# Fitting a helical minibinder to YqfC

How can a small helical protein cover a surface that mixes greasy side chains with charged ones? The site on sporulation protein YqfC from Blautia poses this problem, with nonpolar helical surface lying near acidic loop and strand residues. Every structure and binding verdict here comes from computation, not measurement.

Target: MEKRLNWKDNLVKAAGIPEDLAYGQPVVTVTGHRRAVIQNYRGILLYTSEKLVLRTSHGIVTVCGKDLQILSYCGDEMEITGWIGDIHLG

Starting binder: SRQALIRQGRRETLNDFLAFMRKTHAESKAGKPIDREEVKSRFKSFLAKLEELGGPAMKRIHQKNLPEIIKALGQLNPEFEAILKELQ

Backbone model:
């Protein structure tokens, strides 16, 4: 039986590749209630002024609040503004 | 943003290389001889692209860790290690 998962882990480590980049984990960076940056999302399932639902390779990320706006997005990264009340990592 | 595009490029570079190595390994297990020059070429391109996107510190890491990188690929398929040691 081959240990295929170990070879990728060792490659990623030796080549200096960040873990979140290698495995596609969602990364959410929140500044107060006004701004969030979400990295490594795969798609937008719902976008309203009160709720943003994102598909990721590691589950669903849900942002709840008021006056939510996607200010920008590029590649698999987006910036959200408005009033952020709750962020759920499913 | 430019950082987001660079991140996307690094992810694509990694995933394309992993897909190539996995496919080559699977075909080798099915009896297809490994194209040694393609493996060397794709490996060199992979490291060069990561260095281009990650900057000079990445090149130093790769130079220092080249044996460990090659060894990791040998864990998937020992023939890869034999081929890539020719680059050392």
């Amino acid at each position: 039986m081959e240990k295929r998962l170990n070879w990728k882990d060792n490659l990623v480590k030796a080549a200096g590749i960040p873990e979140d980049l290698a495995y596609g984990q969602p990364v959410v960076t929140v500044t107060g209630h006004r701004r969030a940056v979400i990295q490594n999302y795969r798609g937008i399932l719902l976008y309203t002024s009160e709720k943003l639902v994102l598909r990721t390779s590691h589950g669903i990320v849900t942002v709840c609040g008021k006056d939510l706006q996607i200010l920008s997005y590029c590649g698999d990264e987006m910036e959200i503004t408005g009033w952020i009340g709750d962020i759920h990592l499913g | 943003s430019r950082q987001a595009l660079i991140r996307q490029g690094r992810r694509e570079t990694l995933n394309d290389f992993l897909a190539f190595m996995r496919k080559t390994h699977a075909e080798s297990k099915a009896g297809k001889p490994i194209d040694r020059e393609e493996v060397k070429s794709r490996f060199k391109s992979f490291l060069a692209k990561l260095e281009e996107l990650g900057g000079p510190a990445m090149k130093r890491i790769h130079q220092k860790n080249l044996p460990e990188i090659i060894k990791a690929l040998g864990q998937l398929n020992p023939e890869f290690e034999a081929i890539l040691k020719e680059l050392q």

Mutations always refer to the binder. Each mutant is built from the current lead, the best design so far, and compared with it.

## Helix 1 and its neighbours

In A4M/L18N/I69Y, the original A4 and L18 on helix 1 touch target C74/E77 and W7/K8 respectively, while I69 on helix 3 covers target A14 and A15. Is the mutant better, worse or tied? Far worse, by prediction. No reliable pose emerges, so the new contacts are unknown and no single mutation can be blamed.

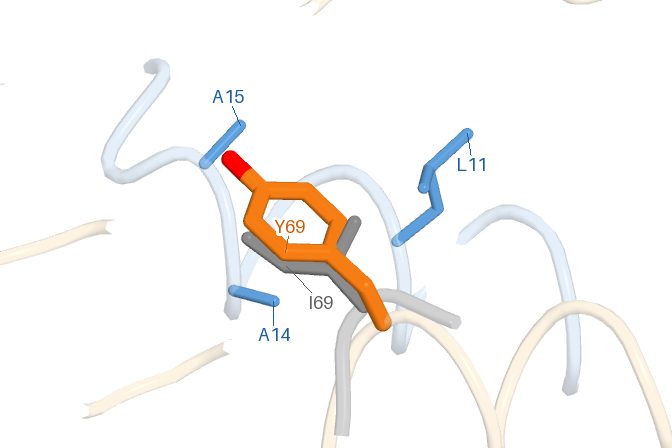
I69Y near target L11, A14 and A15, with the old side chain gray, the new one orange and target residues blue. Only one of the repeated predictions is pictured each time, with dashes for its possible hydrogen bonds; the text counts only contacts that most of the models share.

R10I/R11K replaces two helix 1 arginines that lie against target L21. R11 also hydrogen-bonds to target N40 and pairs with D76, close to the like-charged R42. True or false: this mutant outperforms the current lead? True, as modelled, and it becomes the lead. I10 still covers L21, and K11 keeps both polar links without the close approach to R42. Less repulsion or a greasier partner for L21 could explain the gain.

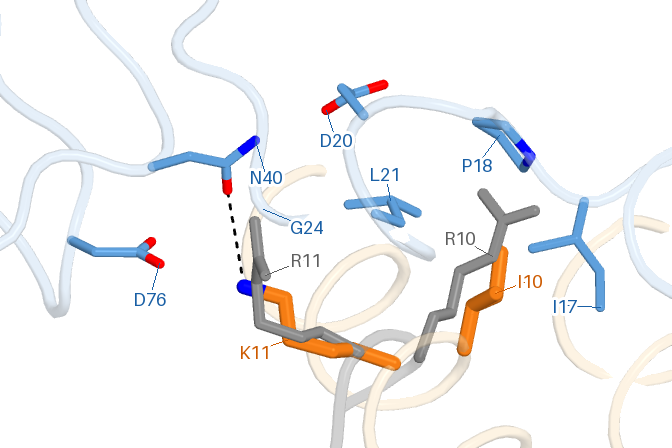
R10I/R11K with target residues including L21, N40 and D76.

## Around target L11

Q8L/F46W/A72F spans all three helices. Q8 has no steady contact, F46 grazes target L11 and I17, and A72 rests on target N10 and L11. Does this reduce binding? No, predicted binding increases, and all three mutations carry forward. L8 skims target G75 and D76, W46 settles on L11, and F72 also reaches A14. Extra nonpolar burial may help, though this mutant cannot show whose.

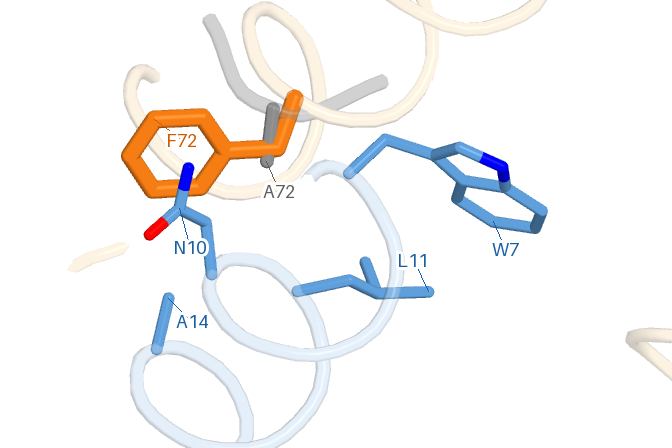
A72F beside target W7, N10, L11 and A14.

F72A removes the ring lying over target N10, L11 and A14. Which way does it push binding? Upward in the prediction, giving a new lead. A72 touches only N10 and L11, so fewer contacts accompany a better result; perhaps the ring crowds the site. The previous gain therefore appears to belong to Q8L, F46W or both.

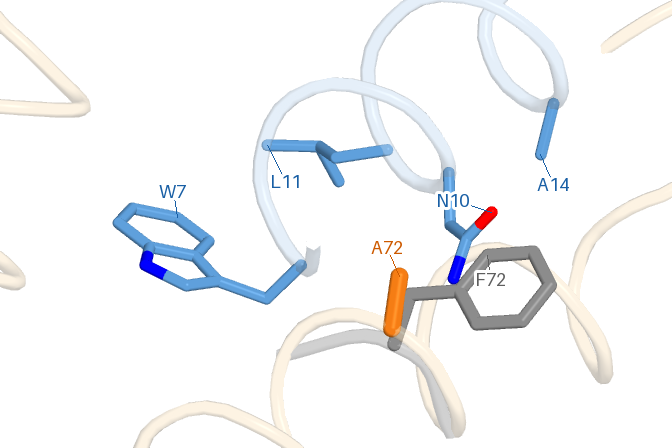
F72A beside target W7, N10, L11 and A14.

## The strand contact and the target helix

A4E puts a carboxylate where alanine meets target C74 and E77. Does it weaken or strengthen the association? It greatly weakens the modelled association. E4 finds no steady partner, binder L5 leaves C74, and binder R7 loses its salt bridge to E77. Added bulk and repulsion from E77 are plausible causes.

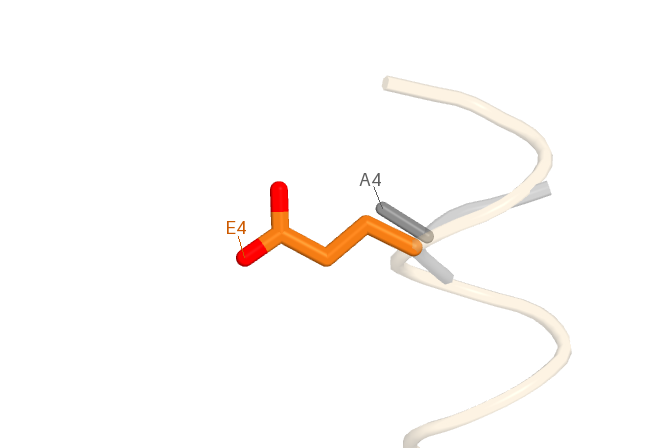
A4E, with the old binder laid onto the new pose and no target residue close enough to draw.

L18Y/A72Y replaces the leucine against target W7 and K8 and the alanine against N10 and L11. What happens to recognition? It is predicted to suffer badly. Y18 only brushes target K8, L11 and V12. Y72 reaches A14, but binder Q75 loses its hydrogen bond to N10. Either ring may be too bulky.

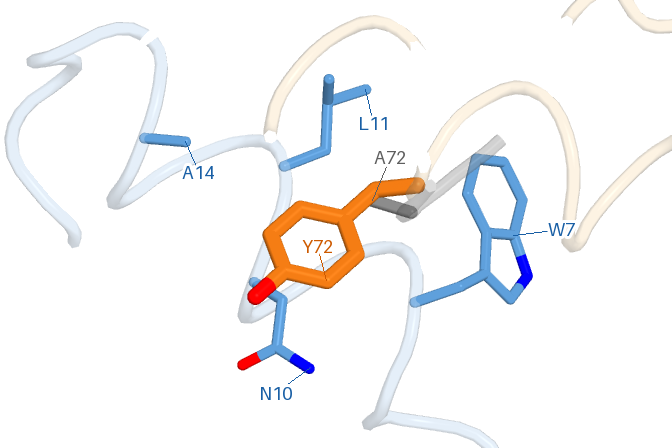
A72Y beside target W7, N10, L11 and A14.

A4G removes the methyl group that touches target C74 and E77. Better, worse or a tie? The prediction is far worse. G4 hardly reaches E77, and binder R7 again loses that salt bridge. Glycine offers less packing and tends to loosen helices. Together with A4E, this suggests a snug site suited to alanine.

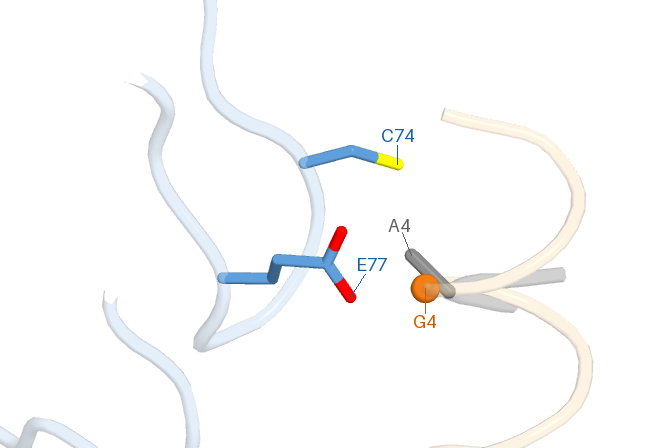
A4G beside target C74 and E77.

## Polar side chains along the target helix

R22Q removes a helix 1 charge from a side chain resting on target W7. True or false: it beats the current lead? False, the two are predicted to roughly tie, and the lead stays. Q22 still lies on W7, although binder L73 loses touch with it. The charge seems dispensable.

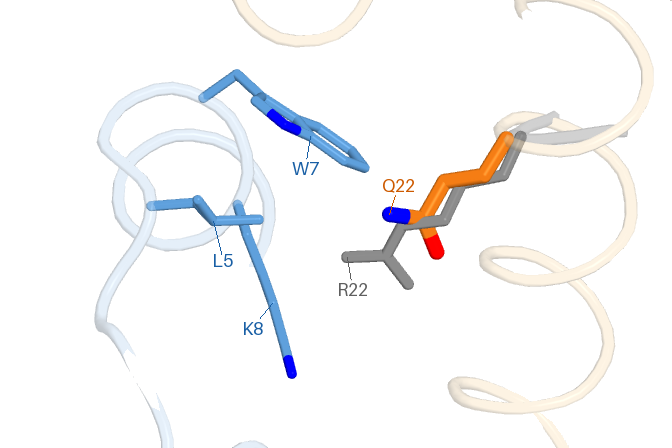
R22Q with target L5, W7 and K8.

N65F replaces a helix 3 asparagine that touches target A14 and hydrogen-bonds to its backbone. Does binding fall? No, predicted binding holds, and the lead is unchanged. F65 contacts A14 without the hydrogen bond, so nonpolar packing may make up the difference.

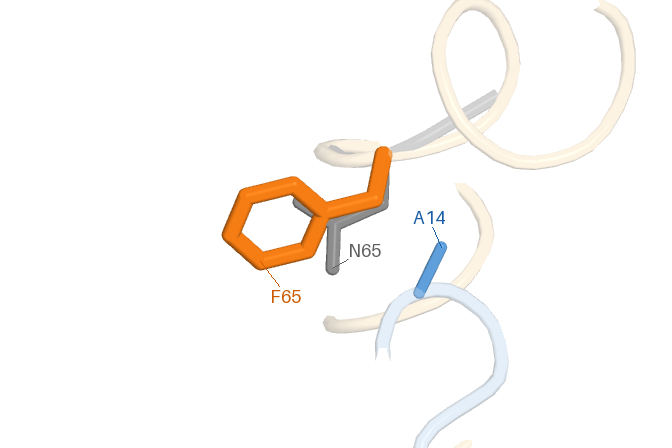
N65F beside target A14.

E68Y alters a helix 3 residue that only grazes target A14. In which direction does binding move? It is expected to stay about level, and E68 is kept. Y68 also just grazes A14, suggesting a position too peripheral to matter much.

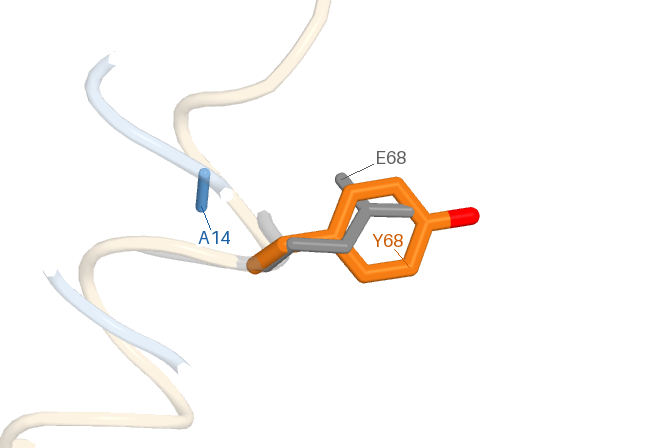
E68Y beside target A14.

## The nonpolar centre

L18Y/H62Y changes the leucine on target W7 and K8 and a helix 3 histidine hydrogen-bonded to the backbone of target A15. Is the association weaker or stronger? Much weaker, as computed. Y18 contacts W7, K8 and L11, but Y62 loses the hydrogen bond and scarcely meets A14 and A15. That loss may matter, although both L18Y mutants fare badly and neither isolates it.

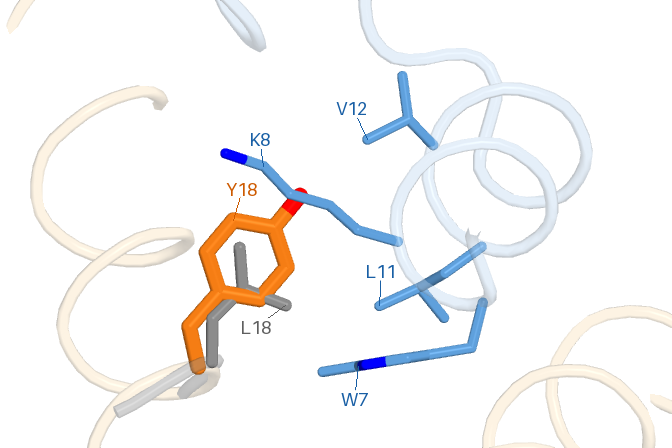
L18Y beside target W7, K8, L11 and V12.

L14W enlarges a helix 1 residue lying on target I17 and A22. How does this affect recognition? Predicted recognition improves, and the mutant takes the lead. W14 keeps both contacts, adds target K8, L11 and V12, and hydrogen-bonds to the backbone of A22. The indole probably fills space that leucine leaves open while finding a partner for its NH.

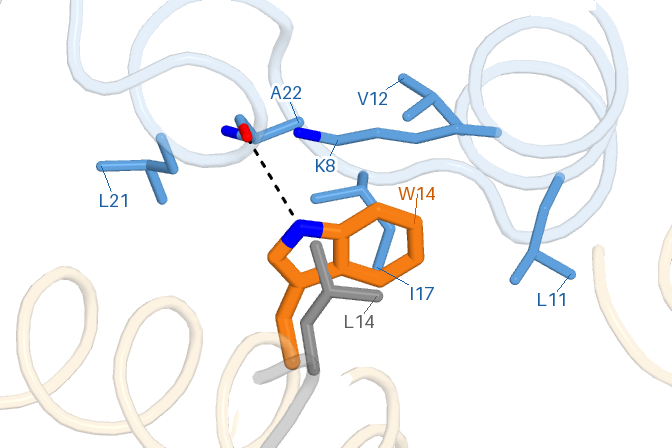
L14W among target K8, L11, V12, I17, L21 and A22.

## The ends of the interface

In S1I/M58T/L76V, the N-terminal S1 brushes target C74, while on helix 3 M58 skims target A15 and G16 and L76 rests on W7. Better, worse or tied? Worse, by prediction. I1 gains packing on C74 and V76 keeps W7, but T58 has no steady contact. Binder W14 loses its backbone hydrogen bond, hinting that the fit shifts at the centre.

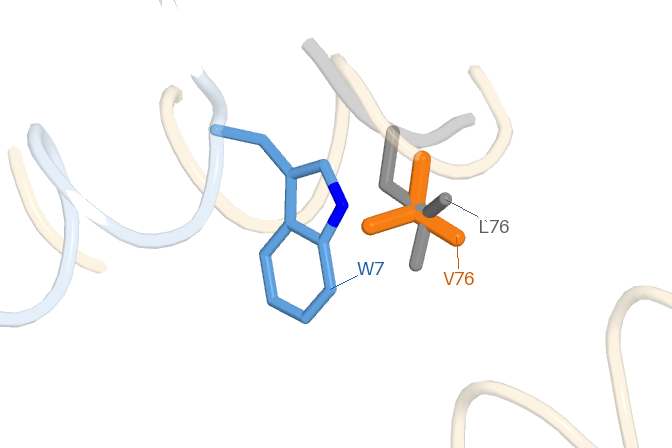
L76V beside target W7.

L5Y/A72F/L76M enlarges or reshapes the residues on target C74, N10/L11 and W7, respectively. True or false: it outperforms the current lead? False, it is expected to underperform. Y5 adds target G75, F72 adds A14, and M76 stays on W7. However, binder W46 leaves L11 and Q75 loses its bond to N10. Crowding by F72 would fit the F72A result, but the other mutations may contribute.

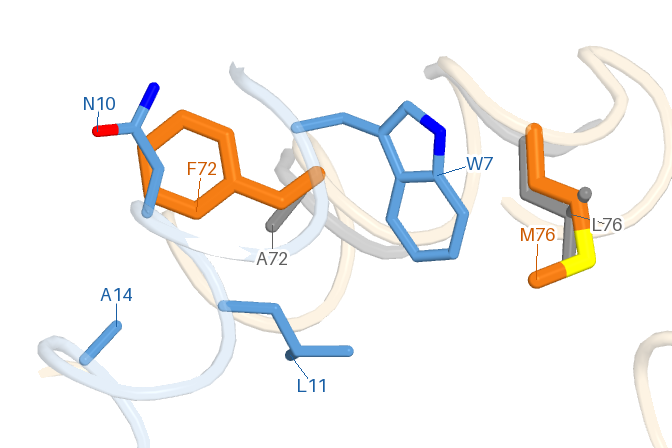
A72F and L76M with target W7, N10, L11 and A14.

L5K puts a charge on the helix 1 residue covering target C74. Does it reduce binding? Yes, in the model it does. K5 makes no steady contact, so it probably gives up a nonpolar patch for nothing in return.

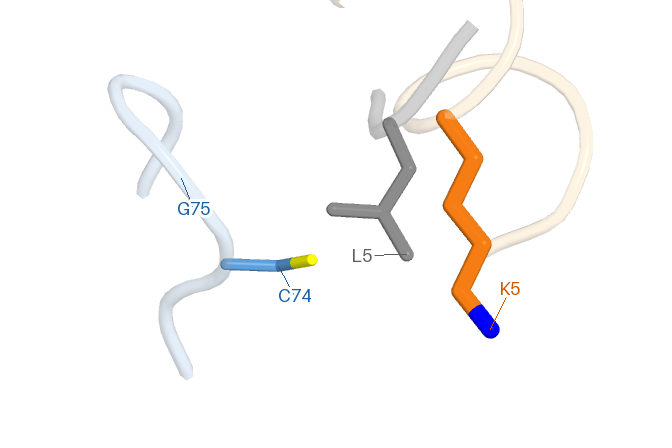
L5K near target C74 and G75.

S1A/I10V/L76M changes the serine grazing target C74, the isoleucine on L21 and the leucine on W7. Which way does binding go? Downward, as predicted. All three new residues pack on those same partners, while binder I61 leaves target G16. These contacts do not clearly explain the decline.

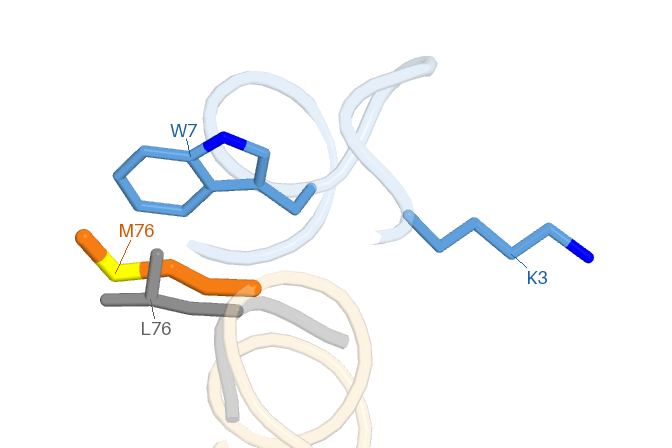
L76M with target K3 and W7.

## What this target asks of a binder

The best design is the L14W mutant, carrying Q8L/R10I/R11K/L14W/F46W relative to the start. It is predicted to bind far better than the starting binder, with a confidently modelled interface.

Its sequence: SRQALIRLGIKETWNDFLAFMRKTHAESKAGKPIDREEVKSRFKSWLAKLEELGGPAMKRIHQKNLPEIIKALGQLNPEFEAILKELQ

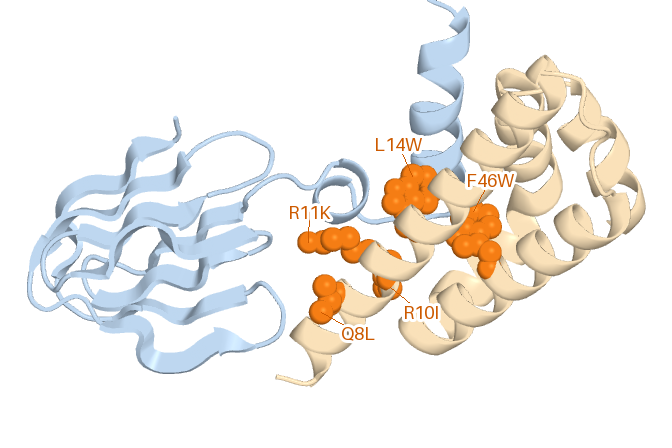
The final complex, with the target pale blue, the binder pale orange and side chains that differ from the start as orange spheres.

The predictions favor a nonpolar centre, with binder W14 spanning target L11, V12, I17 and A22, supported by W46 on L11 and I10 on L21. Beside it, binder K11 links to target N40 and D76, and binder R7 pairs with D20 and E77. At the target's strand, they favor alanine at binder position 4 and leucine at 5, while along its helix alanine beats phenylalanine at 72.

Binder positions 22, 65 and 68 tolerate the substitutions tried. Keeping L18, H62 and L76 is prudent, although each is changed only in combination. The predictions argue against glutamate or glycine at 4, lysine at 5 and aromatic bulk at 72: a larger side chain appears to pay only where the target leaves room for it.